Designing a minibinder against a STAS/SEC14 domain

How can a small helical protein cover exposed hydrophobic side chains while satisfying the polar groups beside them? This is the problem posed by a site on a bacterial STAS/SEC14 domain-containing protein, where nonpolar patches on helices adjoin loops bearing hydroxyl and backbone groups. A polar group that gives up its water generally needs a new partner.

The target sequence is: MRYNPKFKIWLDNNVLIAMVKGSWSQQDAEDFAQEFKAVVTPLLGDDWASVMLLDNWHLGVPGIEPVIKDLVRWKIARGLRYSAHVYWPSTVKEFQLDKMVQDVNSRFELQKFKQPQQAFDWLETHGFNTDNQQKLAVD

The starting binder, 65 residues long, is: SKEEETMAHFKKLFKLAKGDPEDMLLVKRQMKDYLKRKREEEGDEDVDDDELDEEVERLAKKFLQ

The predicted pose of the binder on its target:
Amino acid sequence: MRYNPKFKIWLDNNVLIAMVKGSWSQQDAEDFAQEFKAVVTPLLGDDWASVMLLDNWHLGVPGIEPVIKDLVRWKIARGLRYSAHVYWPSTVKEFQLDKMVQDVNSRFELQKFKQPQQAFDWLETHGFNTDNQQKLAVD
Amino acid sequence: SKEEETMAHFKKLFKLAKGDPEDMLLVKRQMKDYLKRKREEEGDEDVDDDELDEEVERLAKKFLQ
Repeated sequence: MRYNPKFKIWLDNNVLIAMVKGSWSQQDAEDFAQEFKAVVTPLLGDDWASVMLLDNWHLGVPGIEPVIKDLVRWKIARGLRYSAHVYWPSTVKEFQLDKMVQDVNSRFELQKFKQPQQAFDWLETHGFNTDNQQKLAVD
Repeated sequence: SKEEETMAHFKKLFKLAKGDPEDMLLVKRQMKDYLKRKREEEGDEDVDDDELDEEVERLAKKFLQ
């Protein structure tokens, strides 16, 4: 796996955690989608959850939107039940994220949180636990 | 064109960010990164940070008219 300054993706139990950083080109979104699918593969066949850490994400060009929209559809079709988006309130982030999180179904739920611990606590109430939340403190 | 779509994207974002300093900073940062990447793709490796900041301010002002 190659180092990518724009994102880091890992698994903790049945939870996929993504830390997303910087301003994204279309290539950044394509690279993210490819790595996302590779990392989540061990969880496929079961229900799983995700935490998207978006505080340091600085939006993306419009070309990212169809790429991420397709990824969201792919995730939901493959067992994603709960996704937590974590970022301090931002109208511009909400605007772009809303364009990409479309065509969801009744088995999937998205919640927005200001702090990562709130997201992890919420997932715990649905049976999705994590063991090593301290990894968020490492840059 | 992609360029026209990207400029329309920034125009929309600057209007949404109006009156919110943190959102305004976020949109300006994205625009600066976009302009820098575009100049580097065109072969300009000596991108002046102050010139980028000046262009971002000029475009932000234009889009908020």

All structures and effects on binding here are a prediction model's presumably sensible guesses, not measurements.

What does D23A/R29L do in the binder's second helix? Computed binding goes down sharply from the start. D23 hydrogen bonds to the target's S90 and T91 backbone, whereas alanine keeps only the contact with target V92. Leucine gives up R29's hydrogen bond to target H58, and binder L16 loses touch with target T91. The missing hydrogen bonds are a likely cause, but neither replacement is tested alone.

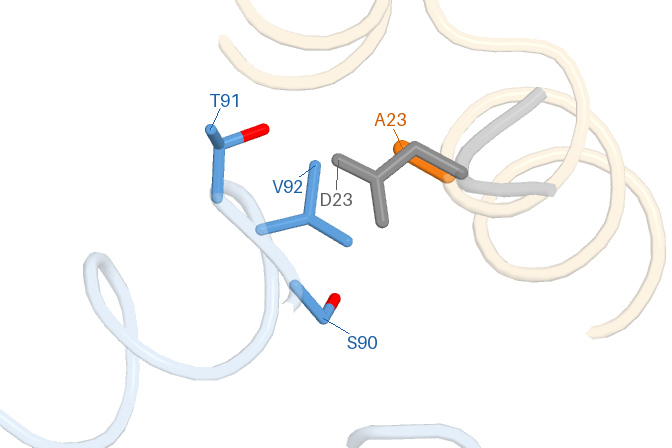
D23A near target S90, T91 and V92, with the old side chain gray, the new one orange and target residues blue. Throughout, dashed lines are the polar contacts of just the one model drawn; the text goes by what most predictions agree on, which may be fewer bonds.

How does E22R, in the same helix, fare? Predicted binding is improved. Glutamate only grazes target W88, while arginine lies against it, perhaps because a long, positively charged side chain suits an aromatic ring. This mutant becomes the best design so far.

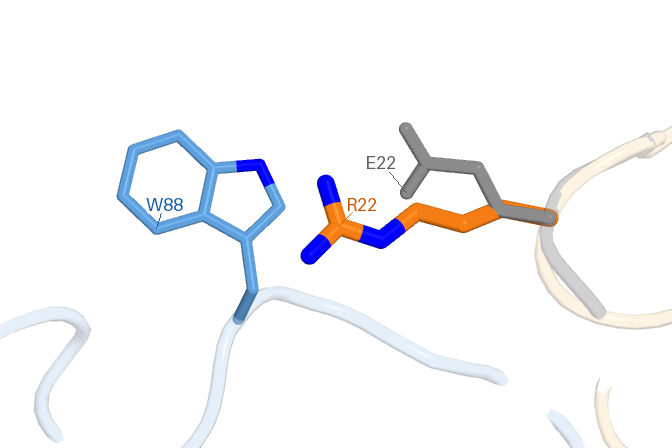
E22R beside target W88.

What if H9Y/R37D is added, changing both the first and second helices? Predicted binding is greatly reduced. Tyrosine keeps H9's contact with target P62 and adds hydrogen bonds to target E65 and Q96. Aspartate abandons R37's contact with target S25 and hydrogen bond to the target S23 backbone. Elsewhere, binder D33 bonds to target S23 and binder L13 leaves target V92. This mutant alone cannot separate the two replacements.

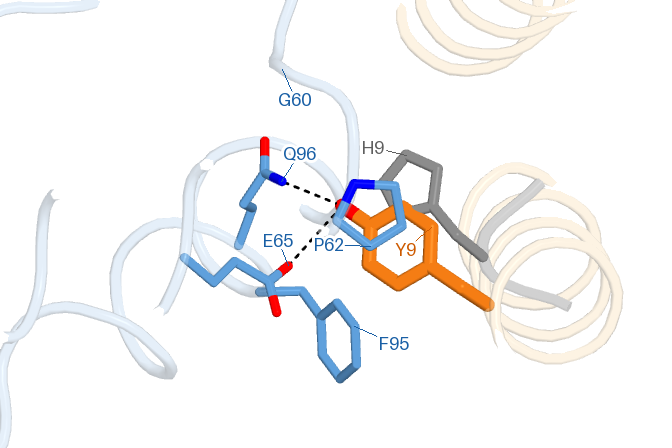
H9Y from H9Y/R37D, with target G60, P62, E65, F95 and Q96.

And H9Y by itself? Computed binding again goes far down. Still against target P62, tyrosine hydrogen bonds to the target's Q96 and G60 backbone, but binder T6 loses target P62, and binder L26 loses target L59 and V92. The larger ring may shift the binder, costing more in packing than the new bonds repay.

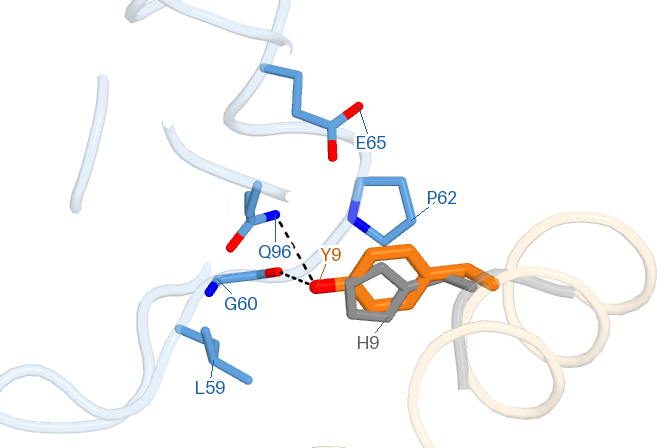
H9Y with target L59, G60, P62, E65 and Q96.

What happens with R37F? Predicted binding is essentially unchanged, so R37 stays. Phenylalanine finds no lasting partner, and arginine's contacts with target S23 and S25 disappear. In possible compensation, a positive charge no longer sits near target K6, and binder D33 gains a hydrogen bond to target S23.

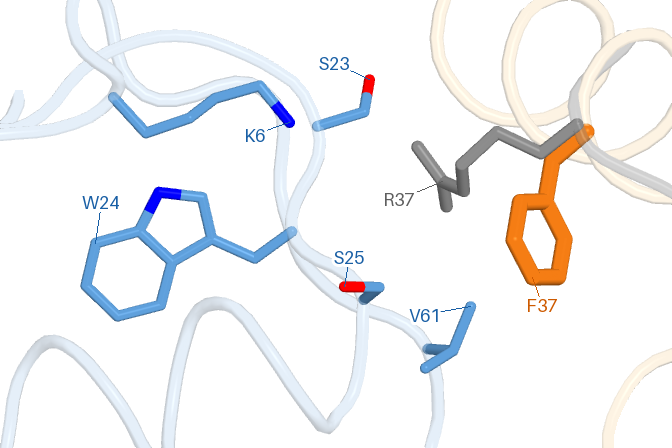
R37F near target K6, S23, W24, S25 and V61.

How does the design respond to H9L/V27R? Computed binding goes down steeply. Beforehand, H9 rests on target P62 and V27 on target V92. The mutant cannot be placed reliably, so its contacts are unknown. A bulky, charged arginine facing a valine is a plausible problem, though losing the histidine may also matter.

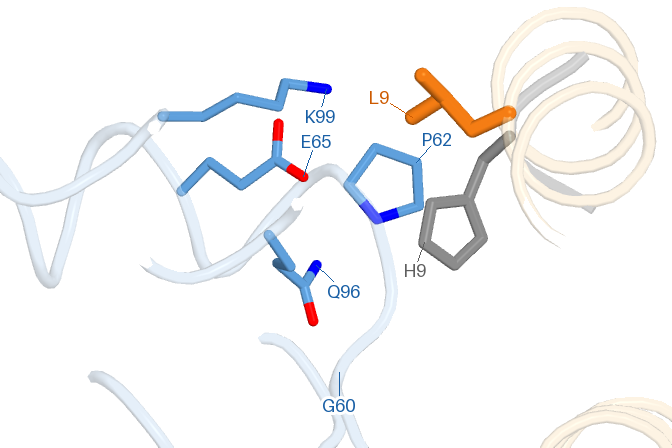
H9L laid onto the earlier design's pose, with target G60, P62, E65, Q96 and K99.

What comes of E5D, early in the first helix? Predicted binding stays about level. Glutamate and the shorter aspartate both merely brush target P62, which suggests a position on the rim of the interface.

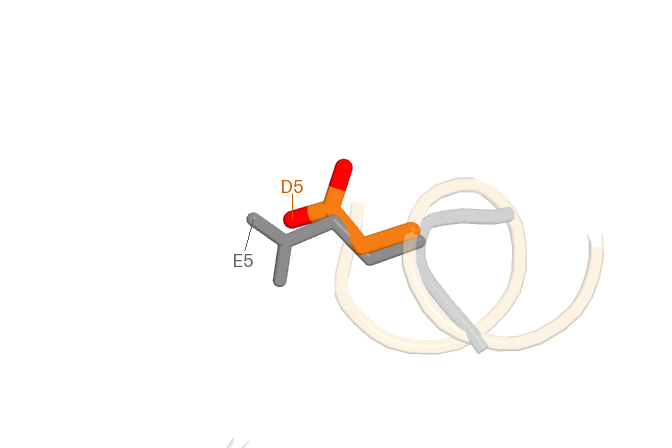
E5D, with no target residue close enough to be drawn.

What about reversing that charge with E5K? Computed binding hardly moves. Lysine skims target P62 as glutamate does, so charge seems to count for little here. E5 is retained.

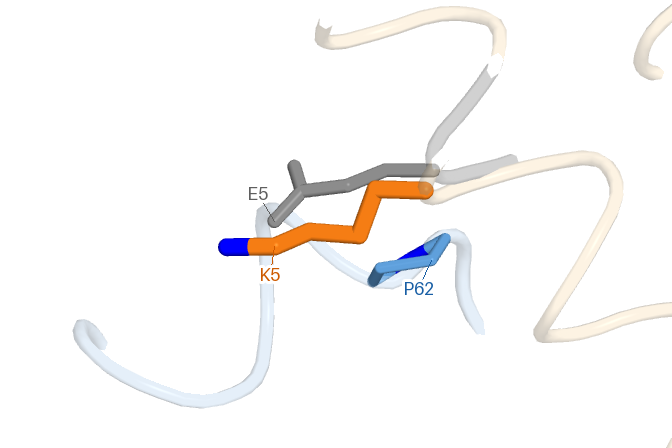
E5K beside target P62.

What is the effect of Q30K in the second helix? Predicted binding is severely reduced. Q30 sits against target L59 and hydrogen bonds to the backbone of target G60. The mutant's position is too uncertain to give contacts, but burying a charge against this loop may be costly.

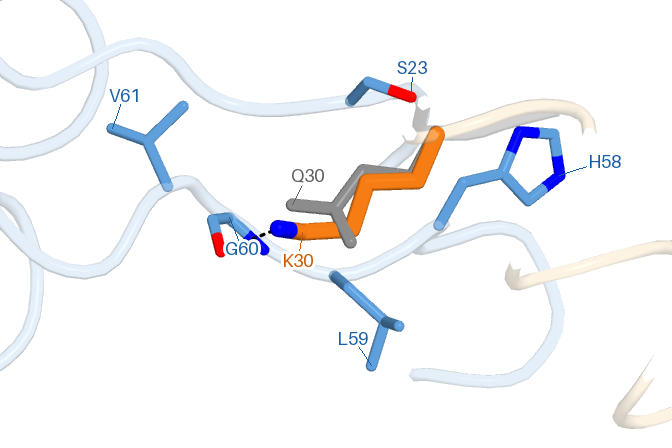
Q30K with target S23, H58, L59, G60 and V61.

How does T6N/L16I, in the first helix, compare? Computed binding goes up. Isoleucine keeps L16's contacts with target T91 and F95 and also reaches target V92. Asparagine trades T6's firm contact with target P62 for a light touch on target V61 and P62. Fuller coverage of the hydrophobic patch could explain the gain, although neither replacement is isolated. Both join E22R in the best design so far.

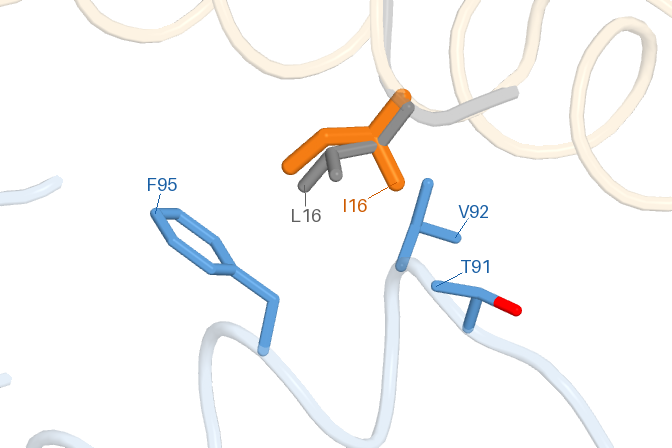
L16I with target T91, V92 and F95.

What does removing a charge with D23N do? Predicted binding is reduced. Aspartate hydrogen bonds to target S90 and the backbone of target T91 and V92. Asparagine still bonds to S90 and T91 and touches V92, but lacks those backbone bonds. A carboxylate probably suits the free backbone NH groups at the start of this target helix better than an amide does.

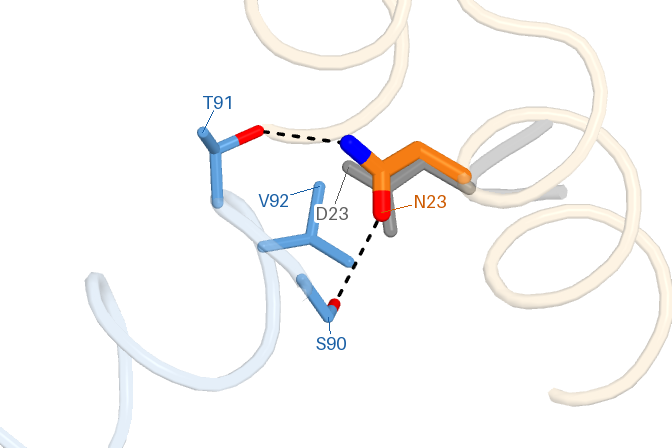
D23N with target S90, T91 and V92.

Where does N6A/L26N lead? Computed binding goes down a long way. L26 nestles among target H58, L59, V92 and K93, whereas asparagine loses V92 and scarcely reaches the others. Alanine drops N6's light contacts, and binder R37 loses its bond to the target S23 backbone. The loss of leucine's nonpolar bulk is the likelier cause, though the pairing leaves this unproven.

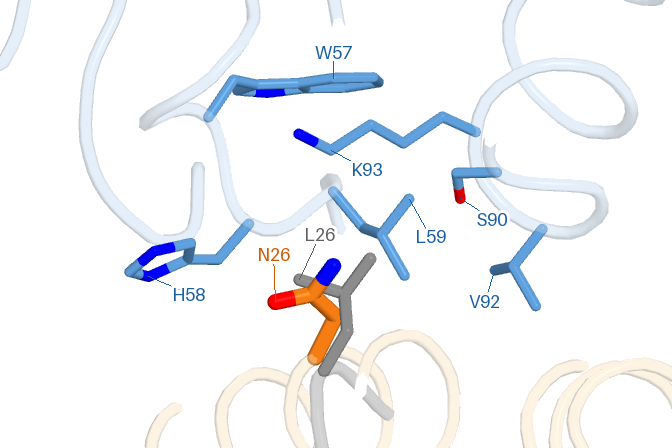
L26N among target W57, H58, L59, S90, V92 and K93.

What does a nonpolar side chain do in E5V? Predicted binding is practically unchanged, and E5 remains. Valine meets target P62 more fully than glutamate does, but this added contact brings no evident benefit.

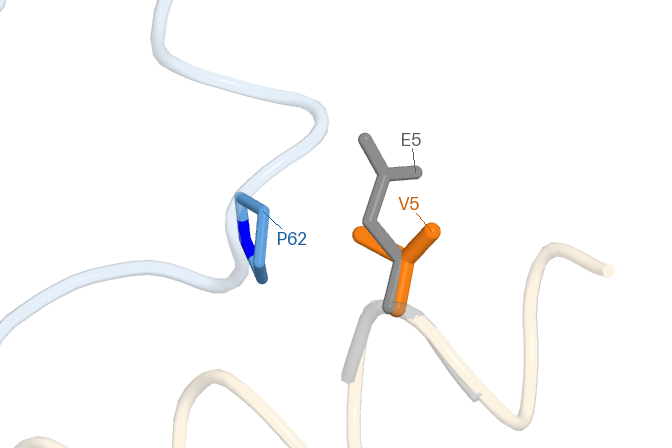
E5V beside target P62.

How does R22K/R37P turn out? Computed binding is much the same, and neither replacement is kept. Lysine makes only glancing contact with target W88, where arginine lies snugly. Proline loses R37's contacts with target S23 and S25 but removes the charge near target K6, while binder D33 bonds to target S23. Small gains and losses may cancel.

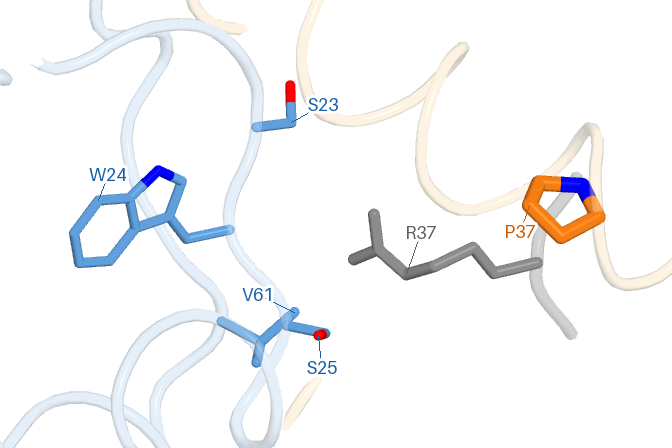
R37P near target S23, W24, S25 and V61.

What follows from L26W? Predicted binding is strongly reduced. Tryptophan retains leucine's contacts with target H58, L59 and K93, adds a hydrogen bond to H58, and touches target S90 in place of V92. Meanwhile, binder L13, R22 and D23 lose packing against target V92, W88 and S90, respectively. The ring appears too large to fit without displacing its neighbors.

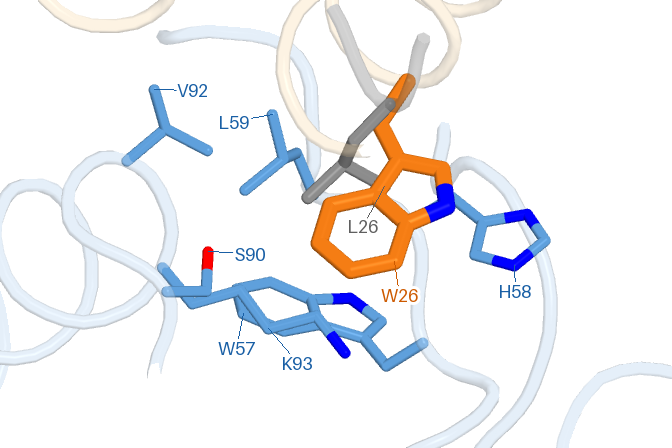
L26W among target W57, H58, L59, S90, V92 and K93.

What does Q30H bring? Predicted binding is improved. Histidine preserves glutamine's contacts with target L59 and G60, including the G60 backbone hydrogen bond, and adds a bond to target S23 and contact with target V61. Its compact, largely neutral ring seems able to bridge the two loops. Q30H enters the best design so far.

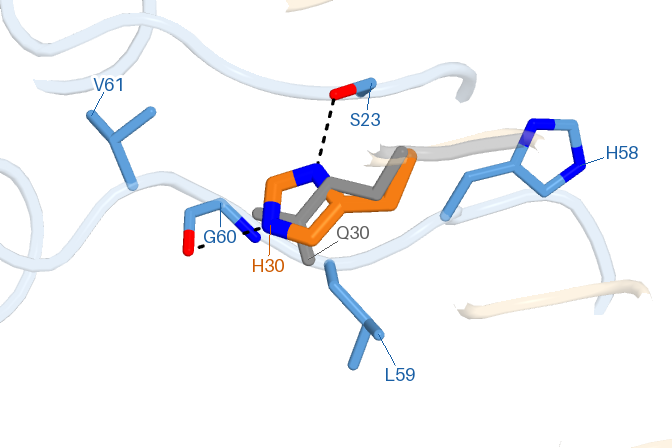
Q30H with target S23, H58, L59, G60 and V61.

And what of R29S next door? Computed binding holds roughly steady, so R29 stays. Arginine leans on target H58 and serine hydrogen bonds to it, with one interaction apparently standing in for the other.

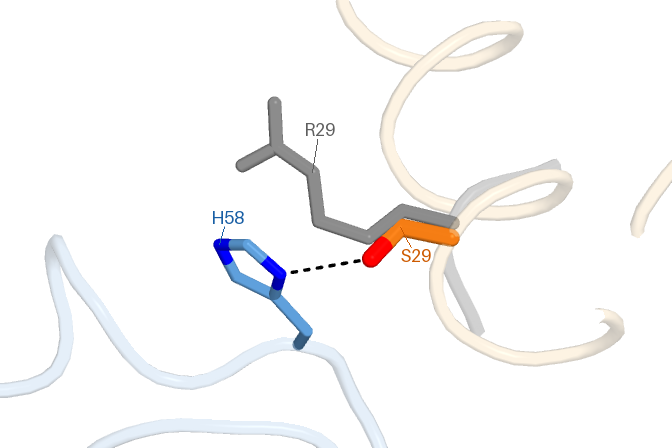
R29S beside target H58.

The best design overall carries T6N/L16I/E22R/Q30H. Its predicted binding is greatly improved over the start, and its interface is modelled with confidence.

Its sequence is: SKEEENMAHFKKLFKIAKGDPRDMLLVKRHMKDYLKRKREEEGDEDVDDDELDEEVERLAKKFLQ

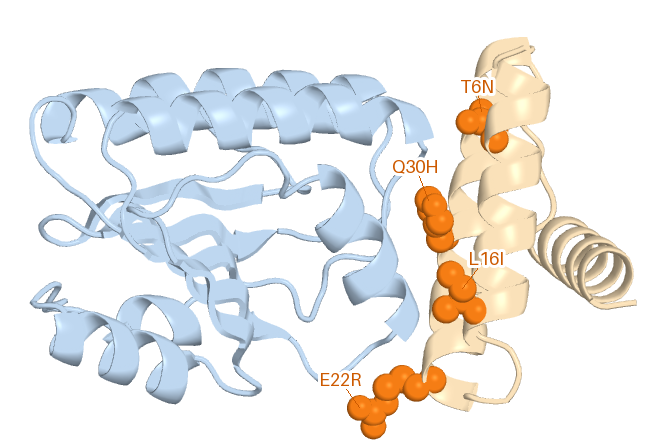
The final complex, with the target pale blue, the binder pale orange and side chains that differ from the start as orange spheres.

What, then, does this target want from a binder? The predictions favor a closely fitted hydrophobic center, with binder L26 against target H58, L59, V92 and K93, and binder L13, I16 and V27 covering the patch around target V92 and F95. The support for I16 comes only in combination with N6. Around this center, they favor aspartate at binder position 23 for target S90 and the adjoining backbone, histidine at 30 between target S23 and G60, and arginine over glutamate at 22 beside target W88. Histidine remains the best option seen at binder position 9, against target P62.

Binder positions 5, 29 and 37 appear more forgiving. The predictions argue against tyrosine at 9, lysine at 30, tryptophan at 26 and loss of the carboxylate at 23, and less directly against a polar residue at 26 or arginine at 27. Added hydrogen bonds accompany better computed binding here only when the surrounding packing survives.